Side-chain swaps in a minibinder against a Streptomyces transcriptional regulator

The target was a helix-turn-helix transcriptional regulator from Streptomyces.

Target sequence: MTFIRERLHPHLDTLRPREPGREASRLATGLRELLDSRIRAGGSLSEAADVRHAHPTHLIRRFEQTYGLPPHRYLTGKRIDQARGLLLGGHRPAGVAADVGFHDQAHLSRHFARHVGITPARYQRTRTGCAPIPT

Starting binder sequence: SAAERVMRAIRSVLNSGLVRGPRLRSLLEQLLDAVDRGDHDRTDELADEVSEAMLEDPTLGAEGVIKVFELVQFVMPTVA

Predicted complex (target, then binder):
């Protein structure tokens, strides 16, 4: 993969110190807060860019530099964390998928097992000792 | 179906005129195919590659970055 030297405007390169500044940290935090507030729907990068008066590419880059992963992976992890809470509350896995932003139960189960190590139904069973709450 | 909705979203981005770079277009076409085949491991890999490629594509403007970013968020929890 060729290193991309031309993806940044030259004057933006000359403005950036080697270490991220307070503005770069605020850009990353701003996008993270937006994602945290909109876990099911997903974040609006346009909204985040407008509020921060920043190019959307800068927001994503600062996020990755600050948190060590791309925003879409962060969002998936947050969705799984939220799913764990709903399962501990006794909600059925099918309903949980829609509530946290997965398209259906089958892929909640796959991503949950990858992230947590066991299926949602098994997680709920081993953590609550009870059948799921009826909907 | 969820797969059909995801495939329509990918086609919409490909047909938008916003994605012109050959690498990003090729990745999106591969993503479409992986979703169509139900290959969720490949879908996850391609979503990561698309996310990286959109940052590296010099022909992708701000609106293009926003559209591709939204697509990746929509695709990631999808069944394949």

All structures and binding effects were computed rather than measured.

Mutant 1. S51->F + T78->S was made in the starting binder, the initial template. Binder S51 had hydrogen-bonded to target H72, and T78 had grazed target H103, H107 and H111. In this model, the pair appeared to leave the binder no better or worse at binding, and the template was kept. F51 lay against target I60, E64, P70 and H72, while binder L55 lost target T57. The added packing may have offset the lost interactions.

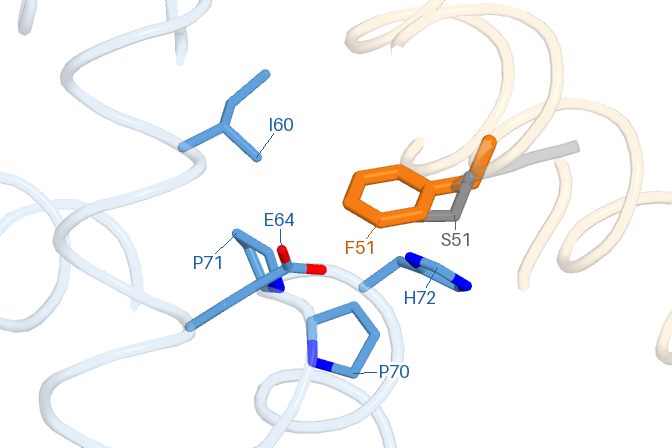
S51->F, with the old side chain in gray, the new one in orange and target I60, E64, P70, P71 and H72 in blue. Each close-up shows one of several predicted models, with close polar atoms joined by dashes; the description keeps to bonds found in a majority of the models.

Mutant 2. L55->D + V79->W replaced a helix 3 leucine that had packed against target T57 and I60 and made a backbone hydrogen bond to target R61, and a helix 4 valine that had brushed target H107. Predicted affinity was greatly diminished versus the template, which was retained. No reliable pose emerged. Placing a carboxylate beside the nonpolar target I60 was plausibly costly, although the bulky tryptophan could also have contributed.

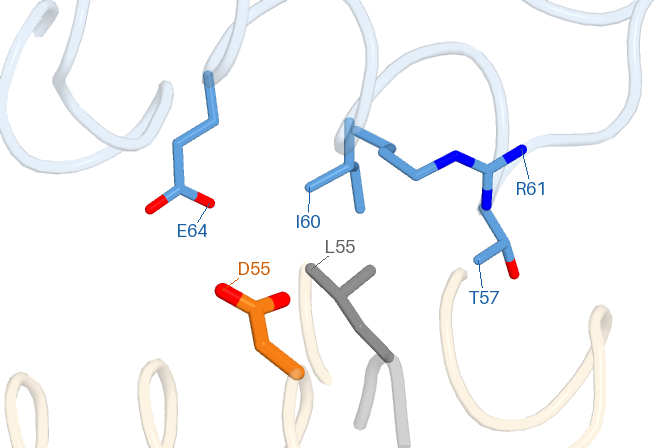
L55->D with target T57, I60, R61 and E64.

Mutant 3. D41->Q + V79->A altered two peripheral residues, which had lightly touched target R114 and H107, respectively. With these swaps, affinity was predicted to hold steady, and neither was adopted. Q41 rested against target R110, and A79 had no persistent partner. Neither original side chain seemed essential in this template.

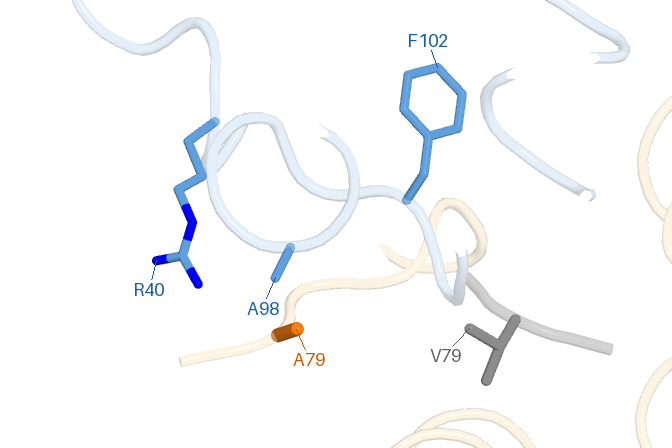
V79->A with target R40, A98 and F102, the old binder superposed on the new pose.

Mutant 4. L55->F + T78->N changed the leucine adjoining target T57, I60 and R61 and the threonine bordering target H103, H107 and H111. In the model, the swaps left the binder worse at binding, so the template stood. The complex was too uncertain to assign contacts. An aromatic ring may have fitted the leucine site poorly, but its effect could not be separated from that of N78.

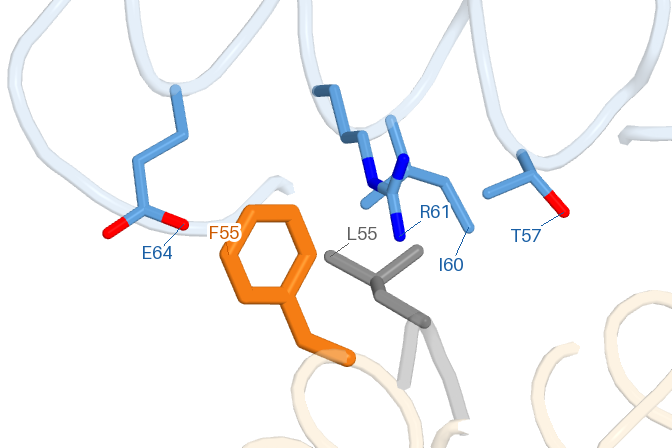
L55->F with target T57, I60, R61 and E64.

Mutant 5. I10->T + A62->K combined a helix 1 position without stable target contact and a helix 4 alanine that had packed against target H55 and P56. Predicted affinity improved, and this mutant became the template. K62 lay against target P56, and T10 stayed out of contact. Binder D41 gained a salt bridge to target R110 and binder D44 a hydrogen bond to target H111, while binder V65 and I66 lost some packing. The contacts of the swapped residues did not explain the gain.

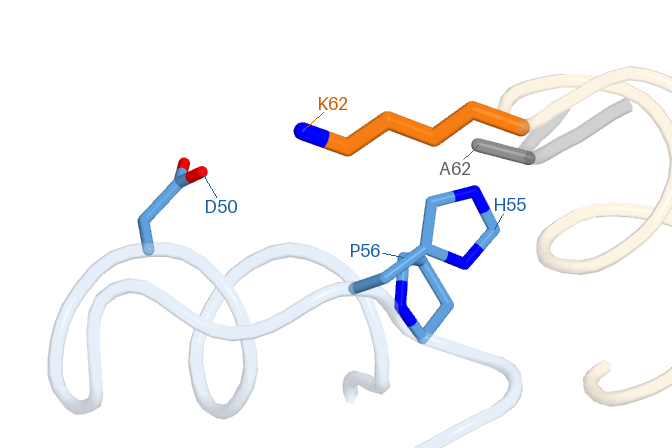
A62->K with target D50, H55 and P56.

Mutant 6. E56->D + V72->I shortened a helix 3 acid that had skimmed target R61 and enlarged a helix 4 valine that had rested on target H72. The binder carrying both was expected to keep about the same affinity, and the template was unchanged. D56 had no lasting contact, whereas I72 still met target H72. Position 72 apparently had room for a slightly larger aliphatic group.

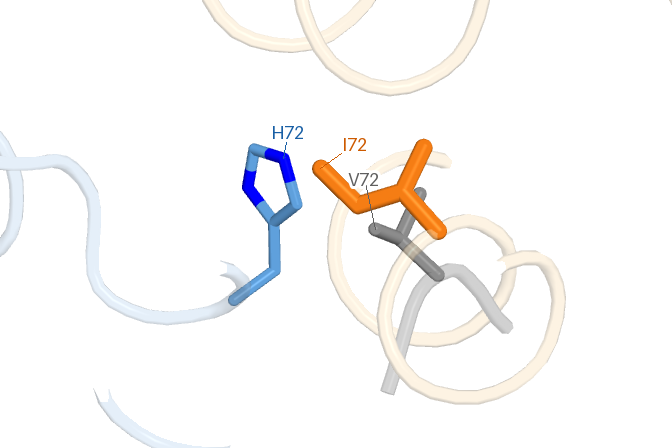
V72->I with target H72.

Mutant 7. D44->E + L55->R changed two helix 3 residues. D44 had formed salt bridges with target R110 and R114 and a hydrogen bond with target H111; L55 had covered target T57, I60 and R61. The pair appeared to weaken modelled binding and was not kept. E44 paired with target R73 and R114, and both it and binder D41 lacked the former bridges to target R110. R55 bridged to target E64 but packed only against target I60. The new ion pairs perhaps failed to repay the lost bridges and leucine packing.

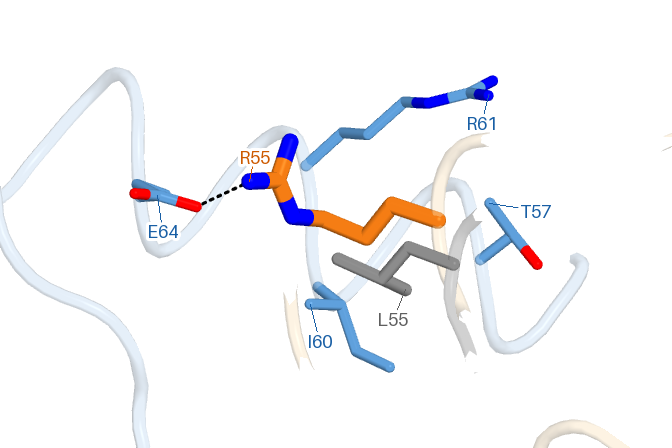
L55->R with target T57, I60, R61 and E64.

Mutant 8. K62->A + Q73->H altered helix 4, where K62 had contacted target P56. Q73 had packed against target G42, G43 and L75, with hydrogen bonds involving the backbone to target G43 and R79. Computed affinity dropped far below that of the template, which stayed in place. The binder could not be positioned with confidence. Histidine may have matched the glycine-containing target loop less well than a flexible amide, though removal of the lysine could also have mattered.

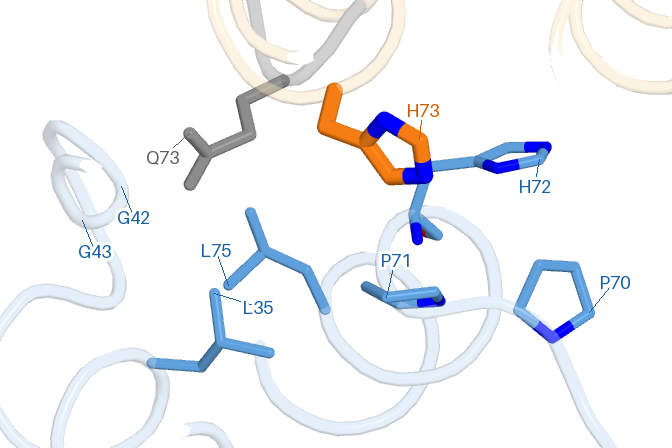
Q73->H with target L35, G42, G43, H72 and L75.

Mutant 9. Q73->L + F74->E replaced the same glutamine and a neighboring phenylalanine that had only grazed target A41. Affinity was predicted to remain about level, and the swaps were not carried forward. L73 packed against target L35, R38 and H72, while E74 brushed target R38. Binder E70 gained a salt bridge to target R38, and binder D44 lost its bridge to target R114. These alternative contacts may have compensated for the glutamine's hydrogen bonds.

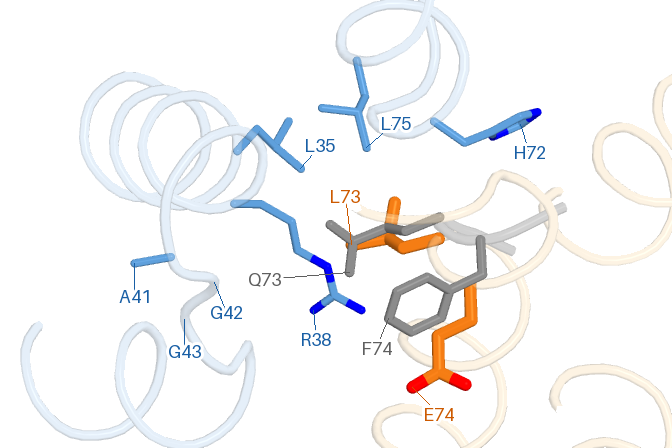
Q73->L + F74->E with target L35, R38, A41, G42, G43, H72 and L75.

Mutant 10. I66->L + Q73->D changed a helix 4 isoleucine lying on target S46 and P56, along with the glutamine at the target G42–G43 loop. In this model, the mutant bound less well, and the template was kept. L66 preserved those contacts and added target L45, but D73 made only glancing contact with the loop and target L75 and R79. The shorter, charged aspartate was the likelier cause, although it was not tested alone.

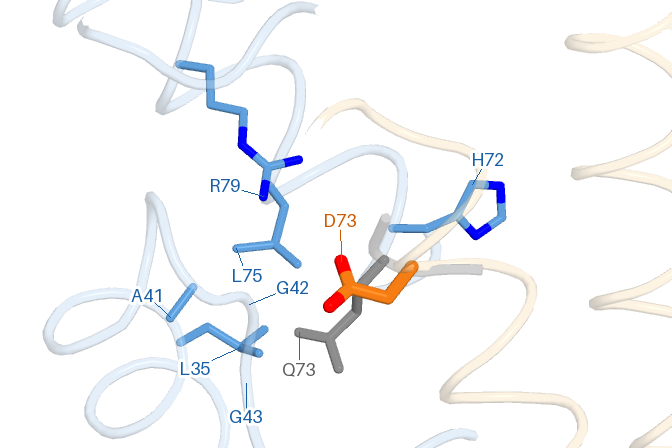
Q73->D with target A41, G42, G43, L75 and R79.

Mutant 11. D48->E + M54->V altered helix 3, where D48 had hydrogen-bonded to target H72 and formed a salt bridge with target R73, and M54 had skimmed target I60. Predicted affinity was sharply diminished, and the template was retained. No dependable pose was obtained. Since glutamate preserved the charge, the site may have required the shorter reach of aspartate; alternatively, the β-branched valine may have disturbed the helix.

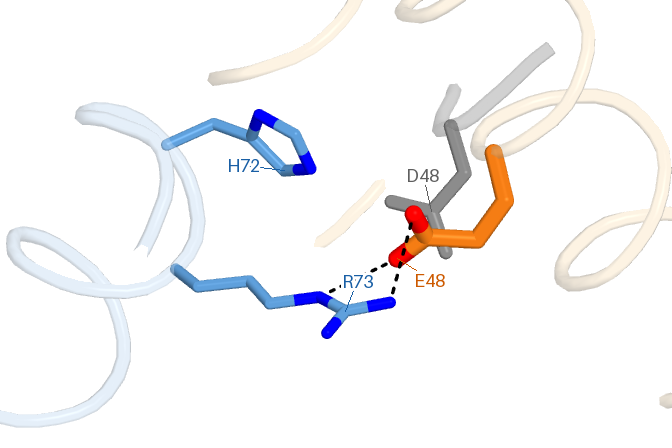
D48->E with target H72 and R73.

Mutant 12. P77->S + V79->S changed the end of helix 4, where P77 had leaned on target R79 and V79 had brushed target R40. With both serines, affinity was predicted to rise greatly, and the mutant became the template. S77 formed a backbone-to-backbone hydrogen bond with target H103, and S79 a backbone hydrogen bond with target H107. Binder R5 and M76 also engaged target H103 and H72, respectively. Proline restricts the chain and lacks an amide hydrogen, so its removal may have freed this segment to pair with the target.

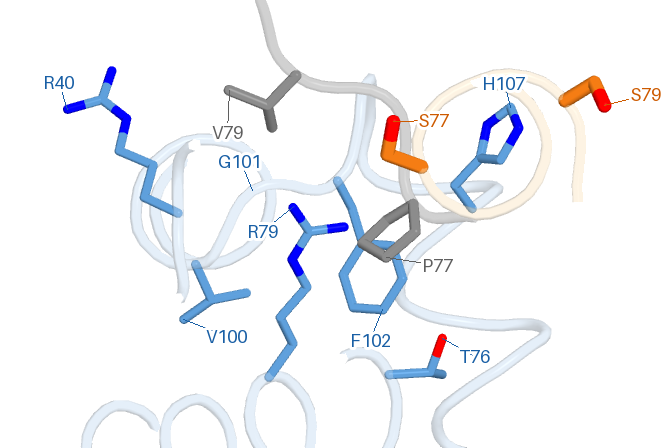
P77->S + V79->S with target R40, T76, R79, G101, F102 and H107.

Mutant 13. A47->G + V72->A trimmed two residues near target H72, which A47 in helix 3 had touched lightly and V72 had packed against. Modelled binding became far worse, and neither swap was kept. A72 lost stable target contact, although binder S51 gained a hydrogen bond to target H72. Alanine was probably too small to cover the histidine, and glycine may also have loosened helix 3.

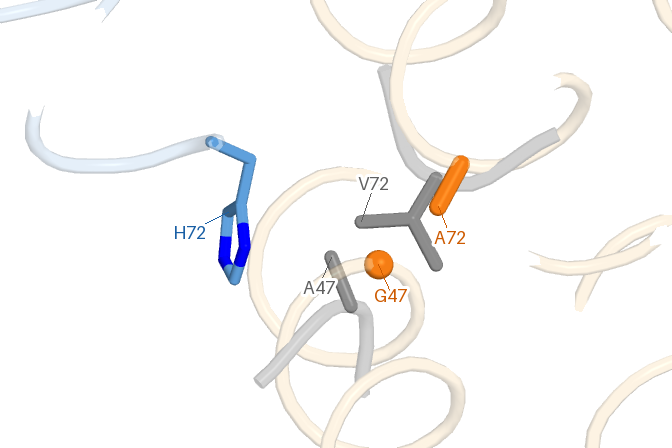
A47->G + V72->A with target H72.

Mutant 14. L55->W + A80->L enlarged the leucine on target T57 and I60 and the terminal alanine, which had grazed target H107. Computed affinity was much lower than that of the template, which was kept. The model gave no trustworthy placement of the binder. As with aspartate, phenylalanine and arginine, the result suggested that position 55 suited the size and shape of leucine, though every replacement had come with a second swap.

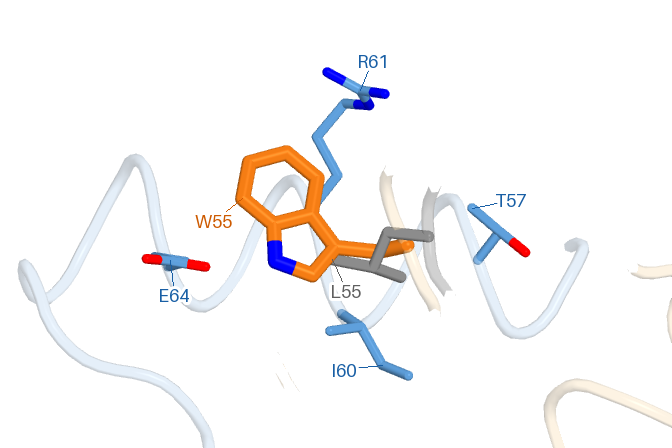
L55->W with target T57, I60, R61 and E64.

Mutant 15. R5->K + S77->N changed two hydrogen-bond partners of target H103, one in helix 1 and the other in helix 4. Affinity was expected to fall with these swaps, and the template stood. K5 made no persistent contact, and N77 lay against target R79 without the backbone pairing. Losing the links to target H103 was the likely cause; even a backbone bond can depend on how the attached side chain fits.

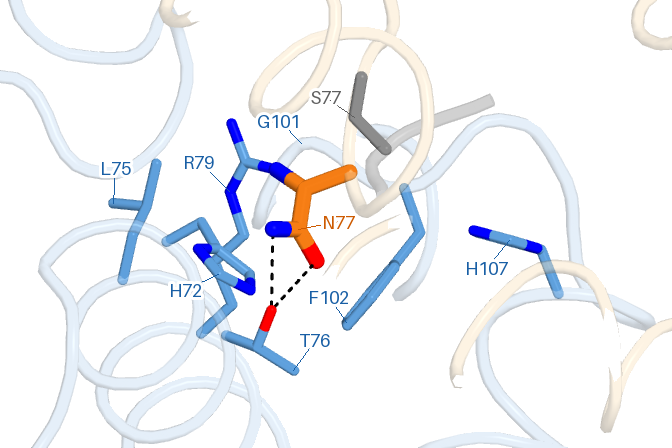
S77->N with target T76, R79, G101, F102 and H107.

Mutant 16. A47->L + F69->L replaced the alanine bordering target H72 and a helix 4 phenylalanine seated among target L45, I60 and P71. In this model, the pair left the binder far worse at binding and was discarded. The pose was too uncertain to interpret. Leucine may have underfilled the nonpolar patch at position 69, crowded target H72 from position 47, or both.

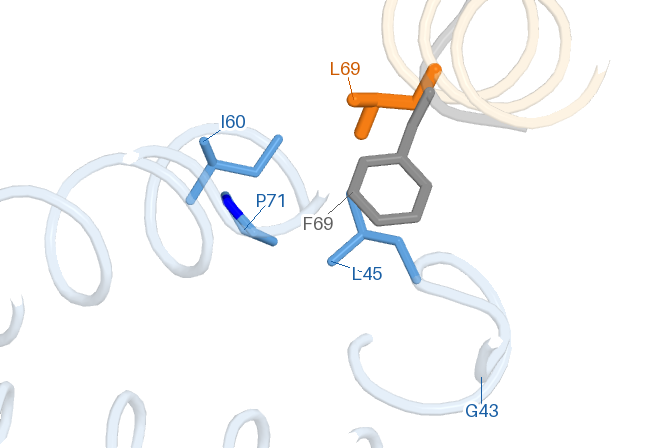
F69->L with target G43, L45, I60 and P71.

Mutant 17. V50->I + S79->V changed a helix 3 valine without stable target contact and the serine that had made a backbone hydrogen bond to target H107. Predicted affinity improved over the template, and both swaps were adopted. I50 stayed off the interface, and V79 only brushed target H107 and R110. Binder D44 gained a salt bridge and a backbone hydrogen bond to target R73 and packed against target R114, while binder R5 released target H103. I50 may have adjusted helix 3 indirectly. The result also suggested that S77 had mattered more than S79 in mutant 12.

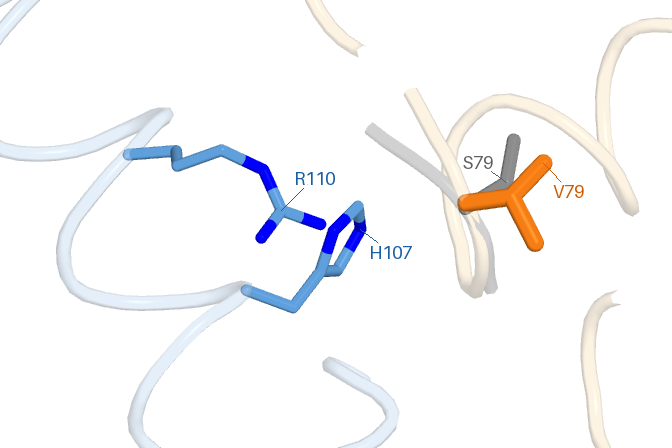
S79->V with target H107 and R110.

The best design was mutant 17, which differed from the start by I10->T + V50->I + A62->K + P77->S. It was predicted to bind far better than the starting binder, and its interface was modelled with confidence.

Final binder sequence: SAAERVMRATRSVLNSGLVRGPRLRSLLEQLLDAVDRGDHDRTDELADEISEAMLEDPTLGKEGVIKVFELVQFVMSTVA

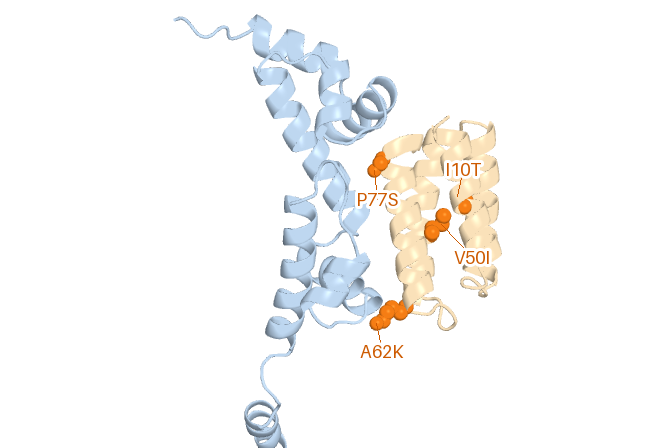
The final complex, with the target in pale blue, the binder in pale orange and side chains differing from the start as orange spheres.

Overall, the predictions favored a nonpolar center on binder helices 3 and 4, although paired swaps left each individual preference an inference. Leucine suited position 55, against target T57, I60 and R61, and phenylalanine suited position 69, against target L45, I60 and P71. Valine or isoleucine at 72 covered target H72, while binder K62, V65 and I66 surrounded target P56. Glutamine at 73 reached the target G42–G43 loop, and leucine was tolerated there alongside binder E74.

Around this center, the predictions favored short acids at binder positions 44 and 48, facing target H72, R73 and R114. They also favored serine at 77, within a terminal segment able to make backbone hydrogen bonds with target H103 and H107. They disfavored designs carrying charged or aromatic residues at 55, longer acids at 44 or 48, smaller side chains at 69 or 72, histidine or aspartate at 73, glycine or leucine at 47, and proline or asparagine at 77.